# Nanobody variants against a Helicobacter pylori TRAM domain

The target was the TRAM domain of tRNA-2-methylthio-N(6)-dimethylallyladenosine synthase from Helicobacter pylori.

Target sequence: KLEVGKTHVVLVENRREMDNQIVGFEGRSDTGKFIEVTCKEKRNPGELVKVEIISHSKGRLIAAIKG

Starting nanobody, numbered sequentially along the chain: QVQLVETGGGLVQPGGSLRLSCTASGFTFSISGLRWVRQAPGKGLEWLSGIDYDGDFTTYADSVKGRFTISRDNAKNTLYLQMNSLQPDDTAVYFCAASEFPFGFRLSNLDDVEYWGQGTQVTVSS

Here is the predicted structure of the unmutated complex.
């Protein structure tokens, strides 16, 4: 809850696929926080992506792309 | 305080149509994979259809393919099931179900469902 609305830069580590479709990626912020990001565009490991936290569920931070 | 509330059930004659709605609150609907599931009297759960978080991908059980259409409106936090060509063996309680990203690897997999609705009764009878 405290993280919702906050912006992070995430280093992409792994893509997330669901039913063989690209649905997002996971990575870590510059402060080491583990963040799951919804994104239908392919992002490669090692990219830096700006995201906004939109949910905190089951101990995970969930984010979306922020322009 | 998660709620999934199904509406639109009722009694319909064979060959008829119904549209079910599932309105969600208390979780982030726009990042959730959504499913419709039914339970006929005395039977187990039967997965019917799934839709990914933005609606780009849909999938259906063979038993309903061509007759049922899943859709969603993320602005209204609502999931829909259009059911056409209904027959008596479609009689069941219909549930919506949800899992927030990144959970729910397969839309047909019910083991990772996080949230269930209370169900709405559909009865197809002369």
């Amino acid at each position: 809850k405290l993280e919702v609305g906050k912006t992070h830069v995430v280093l992409v580590e792994n893509r997330r696929e669901m039913d063989n479709q690209i649905v997002g990626f996971e990575g870590r912020s510059d402060t080491g926080k583990f963040i799951e990001v919804t994104c239908k565009e392919k992002r490669n490991p090692g990219e830096l992506v700006k995201v906004e936290i939109i949910s905190h569920s089951k101990g995970r931070l969930i984010a979306a792309i922020k322009g | 305080q998660v709620q999934l509330v199904e509406t639109g059930g009722g009694l319909v004659q064979p060959g008829g149509s119904l549209r079910l709605s599932c309105t969600a609150s208390g979780f982030t609907f726009s990042i959730s994979g959504l499913r419709w599931v039914r339970q006929a009297p005395g039977k187990g759960l039967e997965w019917l259809s799934g839709i990914d978080y933005d609606g780009d991908f849909t999938t259906y059980a063979d038993s309903v393919k061509g007759r049922f259409t899943i859709s969603r409106d993320n602005a209204k936090n609502t999931l829909y099931l259009q059911m056409n060509s209904l027959q008596p063996d479609d009689t069941a309680v219909y549930f919506c179900a949800a899992s927030e990203f990144p959970f729910g690897f397969r839309l047909s997999n019910l083991d990772d469902v996080e949230y269930w609705g209370q169900g709405t009764q559909v009865t197809v009878s002369s």

All structures and outcomes here come from computed predictions, not from measurements.

## E100D

The first change shortened the binder's Glu100, a CDR3 residue that hydrogen-bonded to target Ser57. The model indicated that E100D weakened the interface, and the starting design stayed. Asp100 could not be placed reliably. Aspartate keeps the charge with one carbon fewer, so reach may have mattered here.

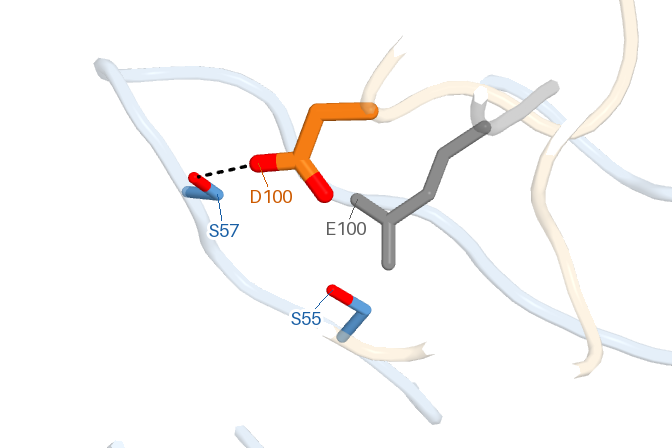
E100D beside target Ser55 and Ser57, with the old side chain in gray, the new one in orange and target residues in blue. Only one of the repeated predictions is pictured each time, with dashes for its possible hydrogen bonds; a bond that most other predictions lack is treated as absent in the text.

## F105Y

This change added a hydroxyl to CDR3 Phe105, whose backbone hydrogen-bonded to that of target Asp19. Predicted binding stayed about level, and the change was not kept. Tyr105 lay against target Met18 and Val23, but neither it nor binder Leu107 retained a backbone bond to Asp19. The new packing may have offset those losses.

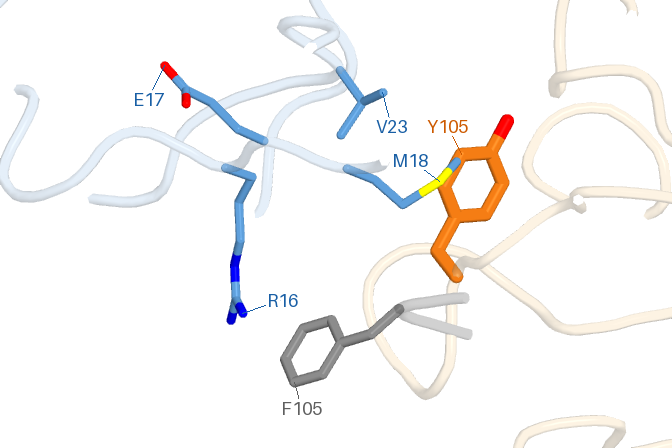
F105Y with target Arg16, Glu17, Met18 and Val23.

## I31V/F57I/F105Y

F105Y returned alongside changes to CDR1 Ile31, which touched target Thr38, Ile54 and Ile62, and CDR2 Phe57, which touched target Asp19 and Gln21. This variant's predicted grip was tighter, making it the best design so far.

Val31 kept the same partners, Ile57 kept only Gln21, and Tyr105 held the backbone bond to Asp19. Binder Thr28 gained packing against target Ser55, while packing against target Gly24 and Lys58 was lost. Since F105Y alone had been neutral, the smaller side chains may have let the loops settle better, though neither was tested separately.

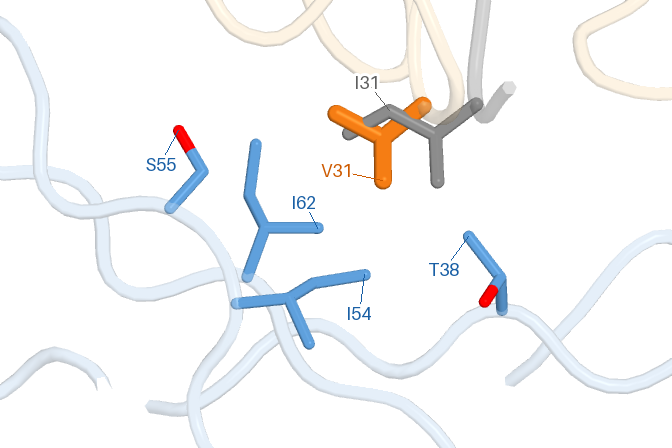
I31V among target Thr38, Ile54, Ser55 and Ile62.

## Y53T/R106I/E114S

CDR2 Tyr53 hydrogen-bonded to the target backbone at Val23 and Cys39 and rested against Val23, Thr38 and Lys40. In CDR3, Arg106 grazed target Asp19, and Glu114 formed a salt bridge with target Lys58. In the model, replacing all three greatly weakened the interface, and the set was dropped. No dependable pose emerged. Losing the ring or the salt bridge could have been responsible, but their effects could not be separated.

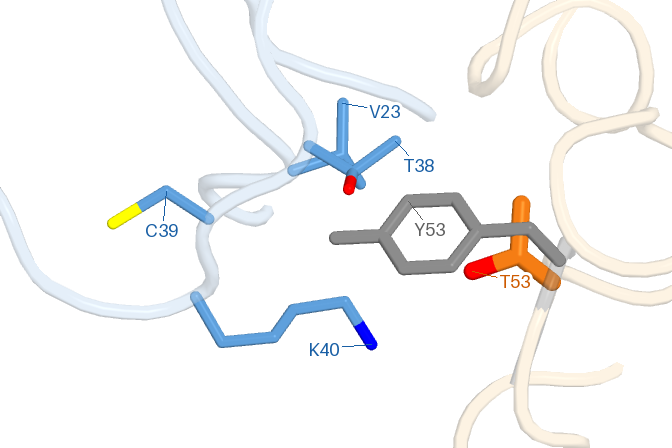
Y53T laid onto the earlier design's pose, with target Val23, Thr38, Cys39 and Lys40.

## T28N/V31I/Y105F

CDR1 Thr28, which touched and hydrogen-bonded to target Ser55, became asparagine. Binder Val31, against target Thr38, Ile54 and Ile62, and binder Tyr105, backbone-bonded to target Asp19, reverted to their starting identities. Predicted binding fell sharply, and the changes were discarded. The pose was uncertain. Because both restored residues had been accommodated in the starting design, T28N was a plausible but unproven cause.

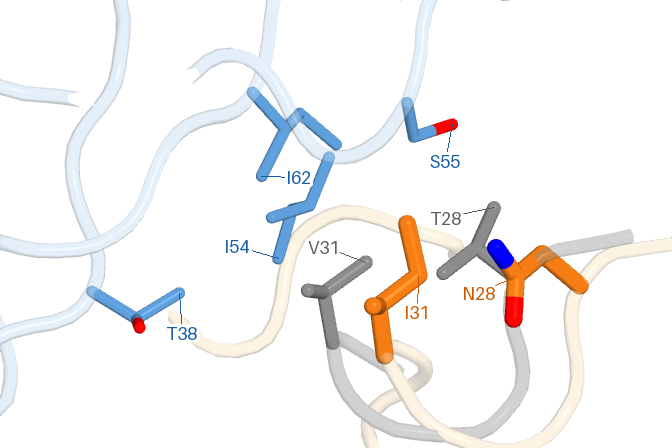
V31I and T28N with target Thr38, Ile54, Ser55 and Ile62.

## Y53F

This change removed only the hydroxyl from binder Tyr53, which bonded to the target backbone at Val23 and Cys39. The modelled grip became tighter, and Y53F was carried forward.

Phe53 lost those bonds and the Val23 contact but stayed against target Thr38 and Lys40, while binder Phe101 gained contact with target Ser57. A hydroxyl must shed water to enter an interface, and its bonds here may not have repaid that cost.

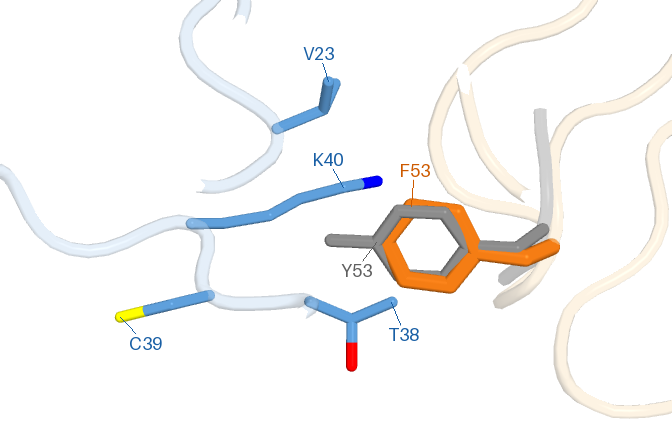
Y53F beside target Val23, Thr38, Cys39 and Lys40.

## F103Q

CDR3 Phe103 had touched target Arg60 at the start, but in the best design so far it lay across target Arg16, Val23, Glu36 and Val37. The model showed a much weaker interface with glutamine there, so Phe103 stayed. The new contacts could not be assigned. A flexible amide probably could not replace a broad ring covering valines and the carbon portions of charged side chains.

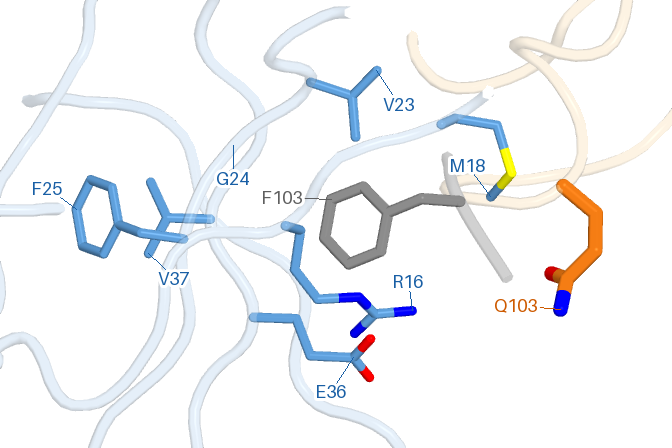
F103Q with nearby target residues, including Arg16, Val23, Glu36 and Val37.

## G104M

Methionine replaced CDR3 Gly104, which only brushed target Arg16. Expected binding dropped steeply, and glycine was retained. The variant had no well-defined placement. There may have been no room for a long side chain, or the loop may have needed a backbone bend that glycine adopts most easily.

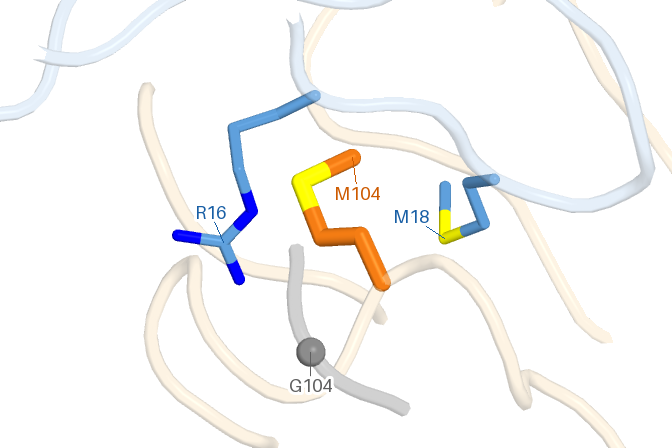
G104M laid onto the earlier design's pose, near target Arg16 and Met18.

## T28L

Leucine replaced binder Thr28, the hydrogen-bond partner of target Ser55. The predicted grip was far looser, and the change was rejected. No trustworthy contacts could be read. Leucine is larger and lacks a hydroxyl, and together with the earlier asparagine-containing design, this suggested a preference for a small hydrogen-bonding side chain.

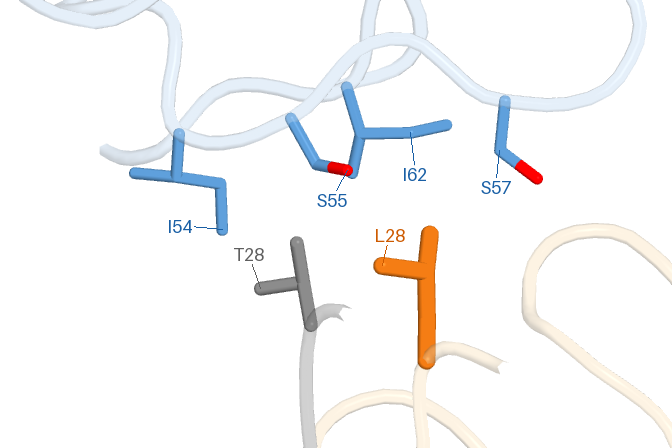
T28L near target Ile54, Ser55, Ser57 and Ile62.

## F103E

This change put a negative charge where binder Phe103 met target Arg16, Val23, Glu36 and Val37. According to the model, it severely weakened the interface, and Phe103 again stayed. The pose was unresolved. Glutamate might have paired with Arg16, but it would also have approached Glu36 and the valines. Both polar replacements pointed to a need for nonpolar bulk.

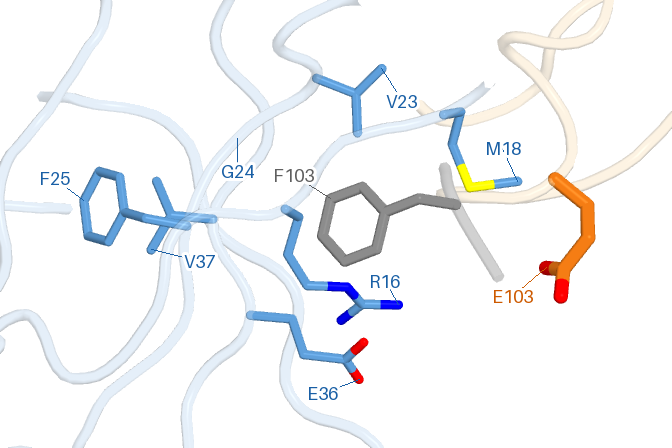
F103E with surrounding target residues, including Arg16, Val23, Glu36 and Val37.

## F101P/P102L/E114D

Three CDR3 residues changed together. Phe101 by now touched target Ser57, Lys58, Arg60 and Ile62, Pro102 sat against target Thr38 and Ile62, and Glu114 paired with target Lys58. Computed binding went far down, and none of the changes was kept. The binder could not be positioned with confidence. Moving a proline by one position could have reshaped the loop, although the lost aromatic ring and shorter acid may also have contributed.

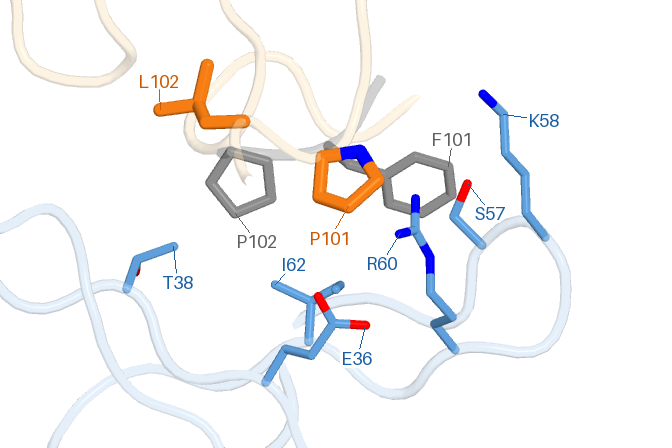
F101P and P102L with target Glu36, Thr38, Ser57, Lys58, Arg60 and Ile62.

## P102Q

Binder Pro102, nestled against target Thr38 and Ile62, was next changed alone. The variant's modelled grip was much looser, so proline remained. Gln102 had no reliable placement. Proline probably supplied both a compact nonpolar surface and a restrained backbone, a combination that neither glutamine nor leucine offers.

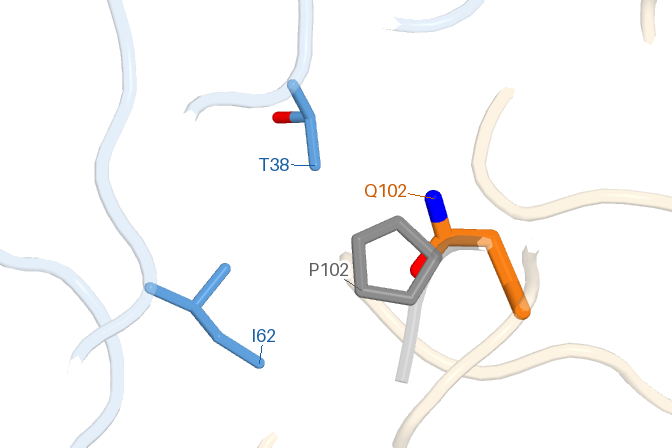
P102Q beside target Thr38 and Ile62.

## F101R

Arginine replaced binder Phe101, which contacted target Ser57, Lys58, Arg60 and Ile62. The model indicated a stronger interface, and this became the best design so far.

Arg101 formed a salt bridge with target Glu36 and lay against target Arg60 despite their like charges. Binder Ile57 gained contacts with target Met18 and Asp19, and binder Glu100 gained a backbone hydrogen bond with Arg60. Target Lys58 lost its salt bridge to Glu100 and its hydrogen bond to binder Tyr115. The Glu36 pairing and added contacts apparently outweighed those losses and the repulsion.

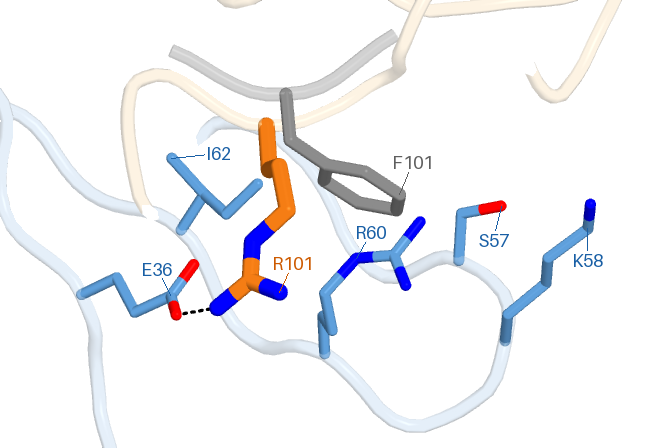
F101R among target Glu36, Ser57, Lys58, Arg60 and Ile62.

## D52N/V113I/E114D

CDR2 Asp52 formed a salt bridge with target Lys40. In CDR3, Val113 had no consistent target contact, and Glu114 now paired with target Arg60. Predicted binding went down with these three changes, and they were set aside.

Asp114 kept the Arg60 bridge and touched target Lys58, while Ile113 still lacked a steady partner. Asn52 lost its bridge and only skimmed target Met18 and Val23, and binder Phe53 also lost contact with Lys40. Disruption around that lysine was the likeliest explanation, though D52N was not isolated.

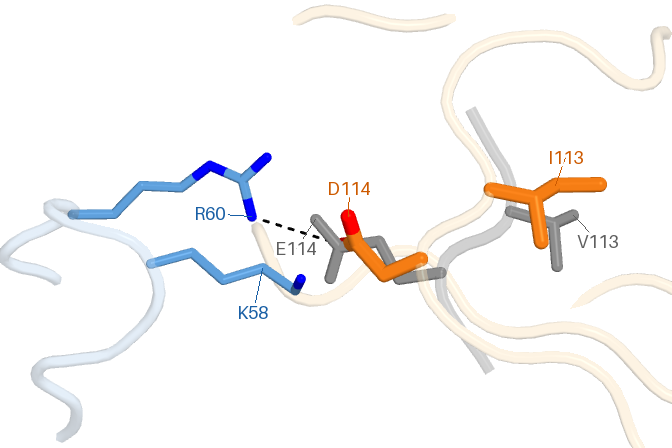
E114D and V113I with target Lys58 and Arg60.

## E100G/Y105E/L107T

Binder Glu100 hydrogen-bonded to target Ser57 and had a backbone bond with Arg60, while binder Tyr105 and Leu107 both leaned on target Met18. Changing all three left the modelled interface far weaker, and the set was not kept. No clear pose remained. Glycine may have loosened the loop, and the polar replacements may have suited methionine poorly.

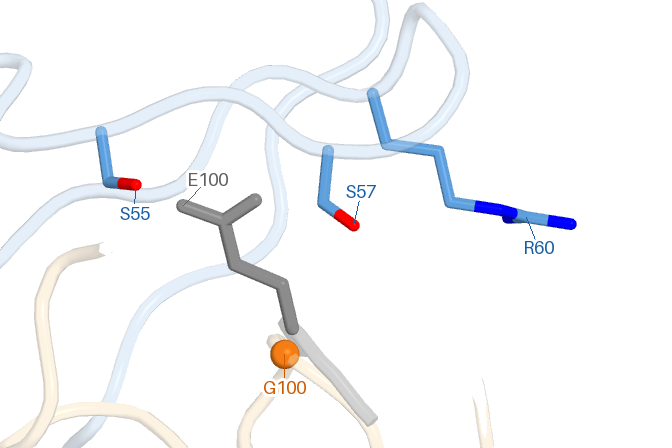
E100G near target Ser55, Ser57 and Arg60.

## T59P

Proline replaced CDR2 Thr59, which made only glancing contact with target Asp19. Expected binding stayed about the same, and threonine was retained. Pro59 touched Asp19 just as lightly, suggesting that this peripheral position contributed little and could tolerate a stiffer backbone.

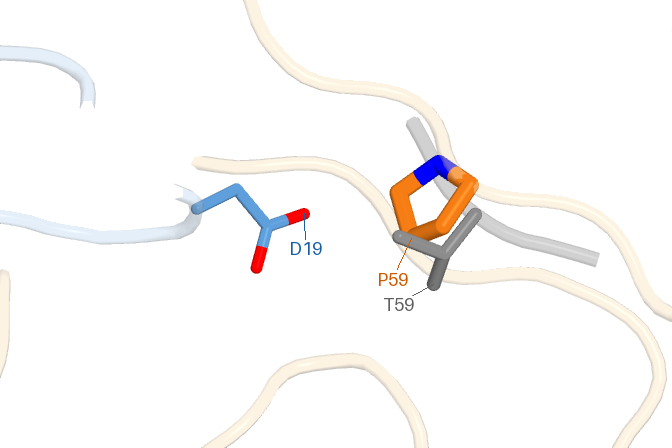
T59P beside target Asp19.

## R101Q

This change neutralized binder Arg101, which paired with target Glu36 and lay alongside target Arg60. The predicted grip was far looser, so arginine stayed.

Gln101 still touched Arg60 but made no salt bridge, and binder Ile57 lost target Asp19. New contacts from binder Val31, Leu107 and Tyr115 to target Ser55, Asp19 and Lys58, respectively, did not compensate. Glutamine probably fell short because it offered neither arginine's charge nor phenylalanine's broad packing surface.

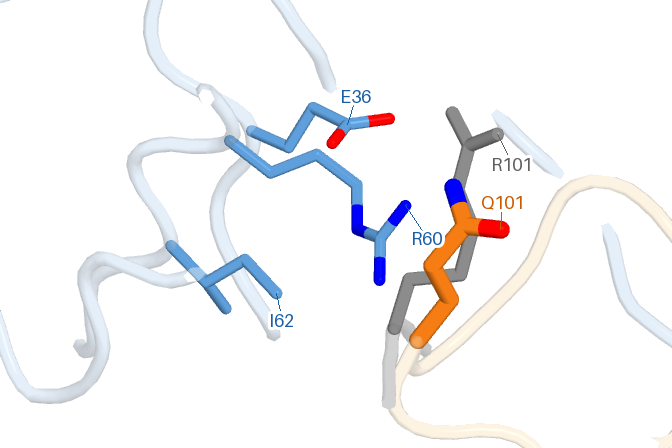
R101Q with target Glu36, Arg60 and Ile62.

## I31V/Y53F/F57I/F101R/F105Y

The best design overall carried these five changes. It was predicted to bind far better than the starting nanobody, with moderate confidence in its modelled interface.

Final sequence: QVQLVETGGGLVQPGGSLRLSCTASGFTFSVSGLRWVRQAPGKGLEWLSGIDFDGDITTYADSVKGRFTISRDNAKNTLYLQMNSLQPDDTAVYFCAASERPFGYRLSNLDDVEYWGQGTQVTVSS

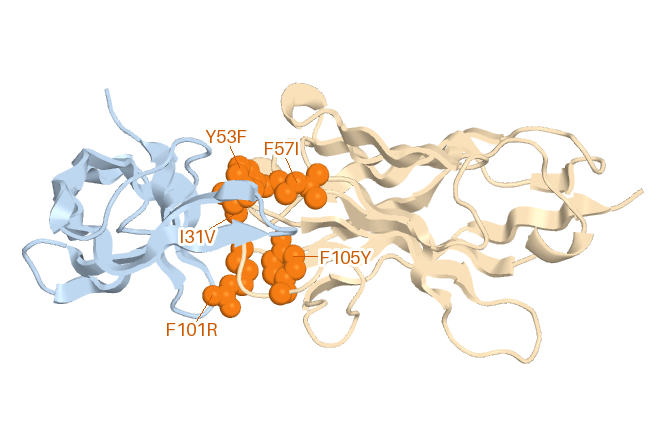
The whole final complex, with the target in pale blue, the binder in pale orange and side chains that differ from the start as orange spheres.

## What the predictions favored

In CDR1, the predictions favored a small hydrogen-bonding Thr28 at target Ser55 and a compact nonpolar Val31 against target Ile54 and Ile62. In CDR2, they favored acidic Asp52, Asp54 and Asp56 around target Lys40, although the last two were never varied. A ring without a hydroxyl suited position 53, against target Thr38 and Lys40, while Ile57 met target Met18, Asp19 and Gln21. The gain from Val31, Ile57 and Tyr105 was seen only as a group.

In CDR3, they favored the reach of Glu100 toward target Ser57, a positive Arg101 for target Glu36, a rigid Pro102 on target Thr38 and Ile62, and an aromatic Phe103 over target Arg16 and Val23, followed by glycine. Binder Tyr105 and Leu107 supplied nonpolar surface for target Met18, and binder Glu114 balanced target Arg60.

The single changes that the predictions argued against were leucine at binder position 28, a shorter acid at 100, glutamine at 101 or 102, polar residues at 103 and a bulky side chain at 104. Combined changes suggested, less directly, that a binder should also avoid losing the charge at 52, the ring at 53 or the nonpolar cover over target Met18.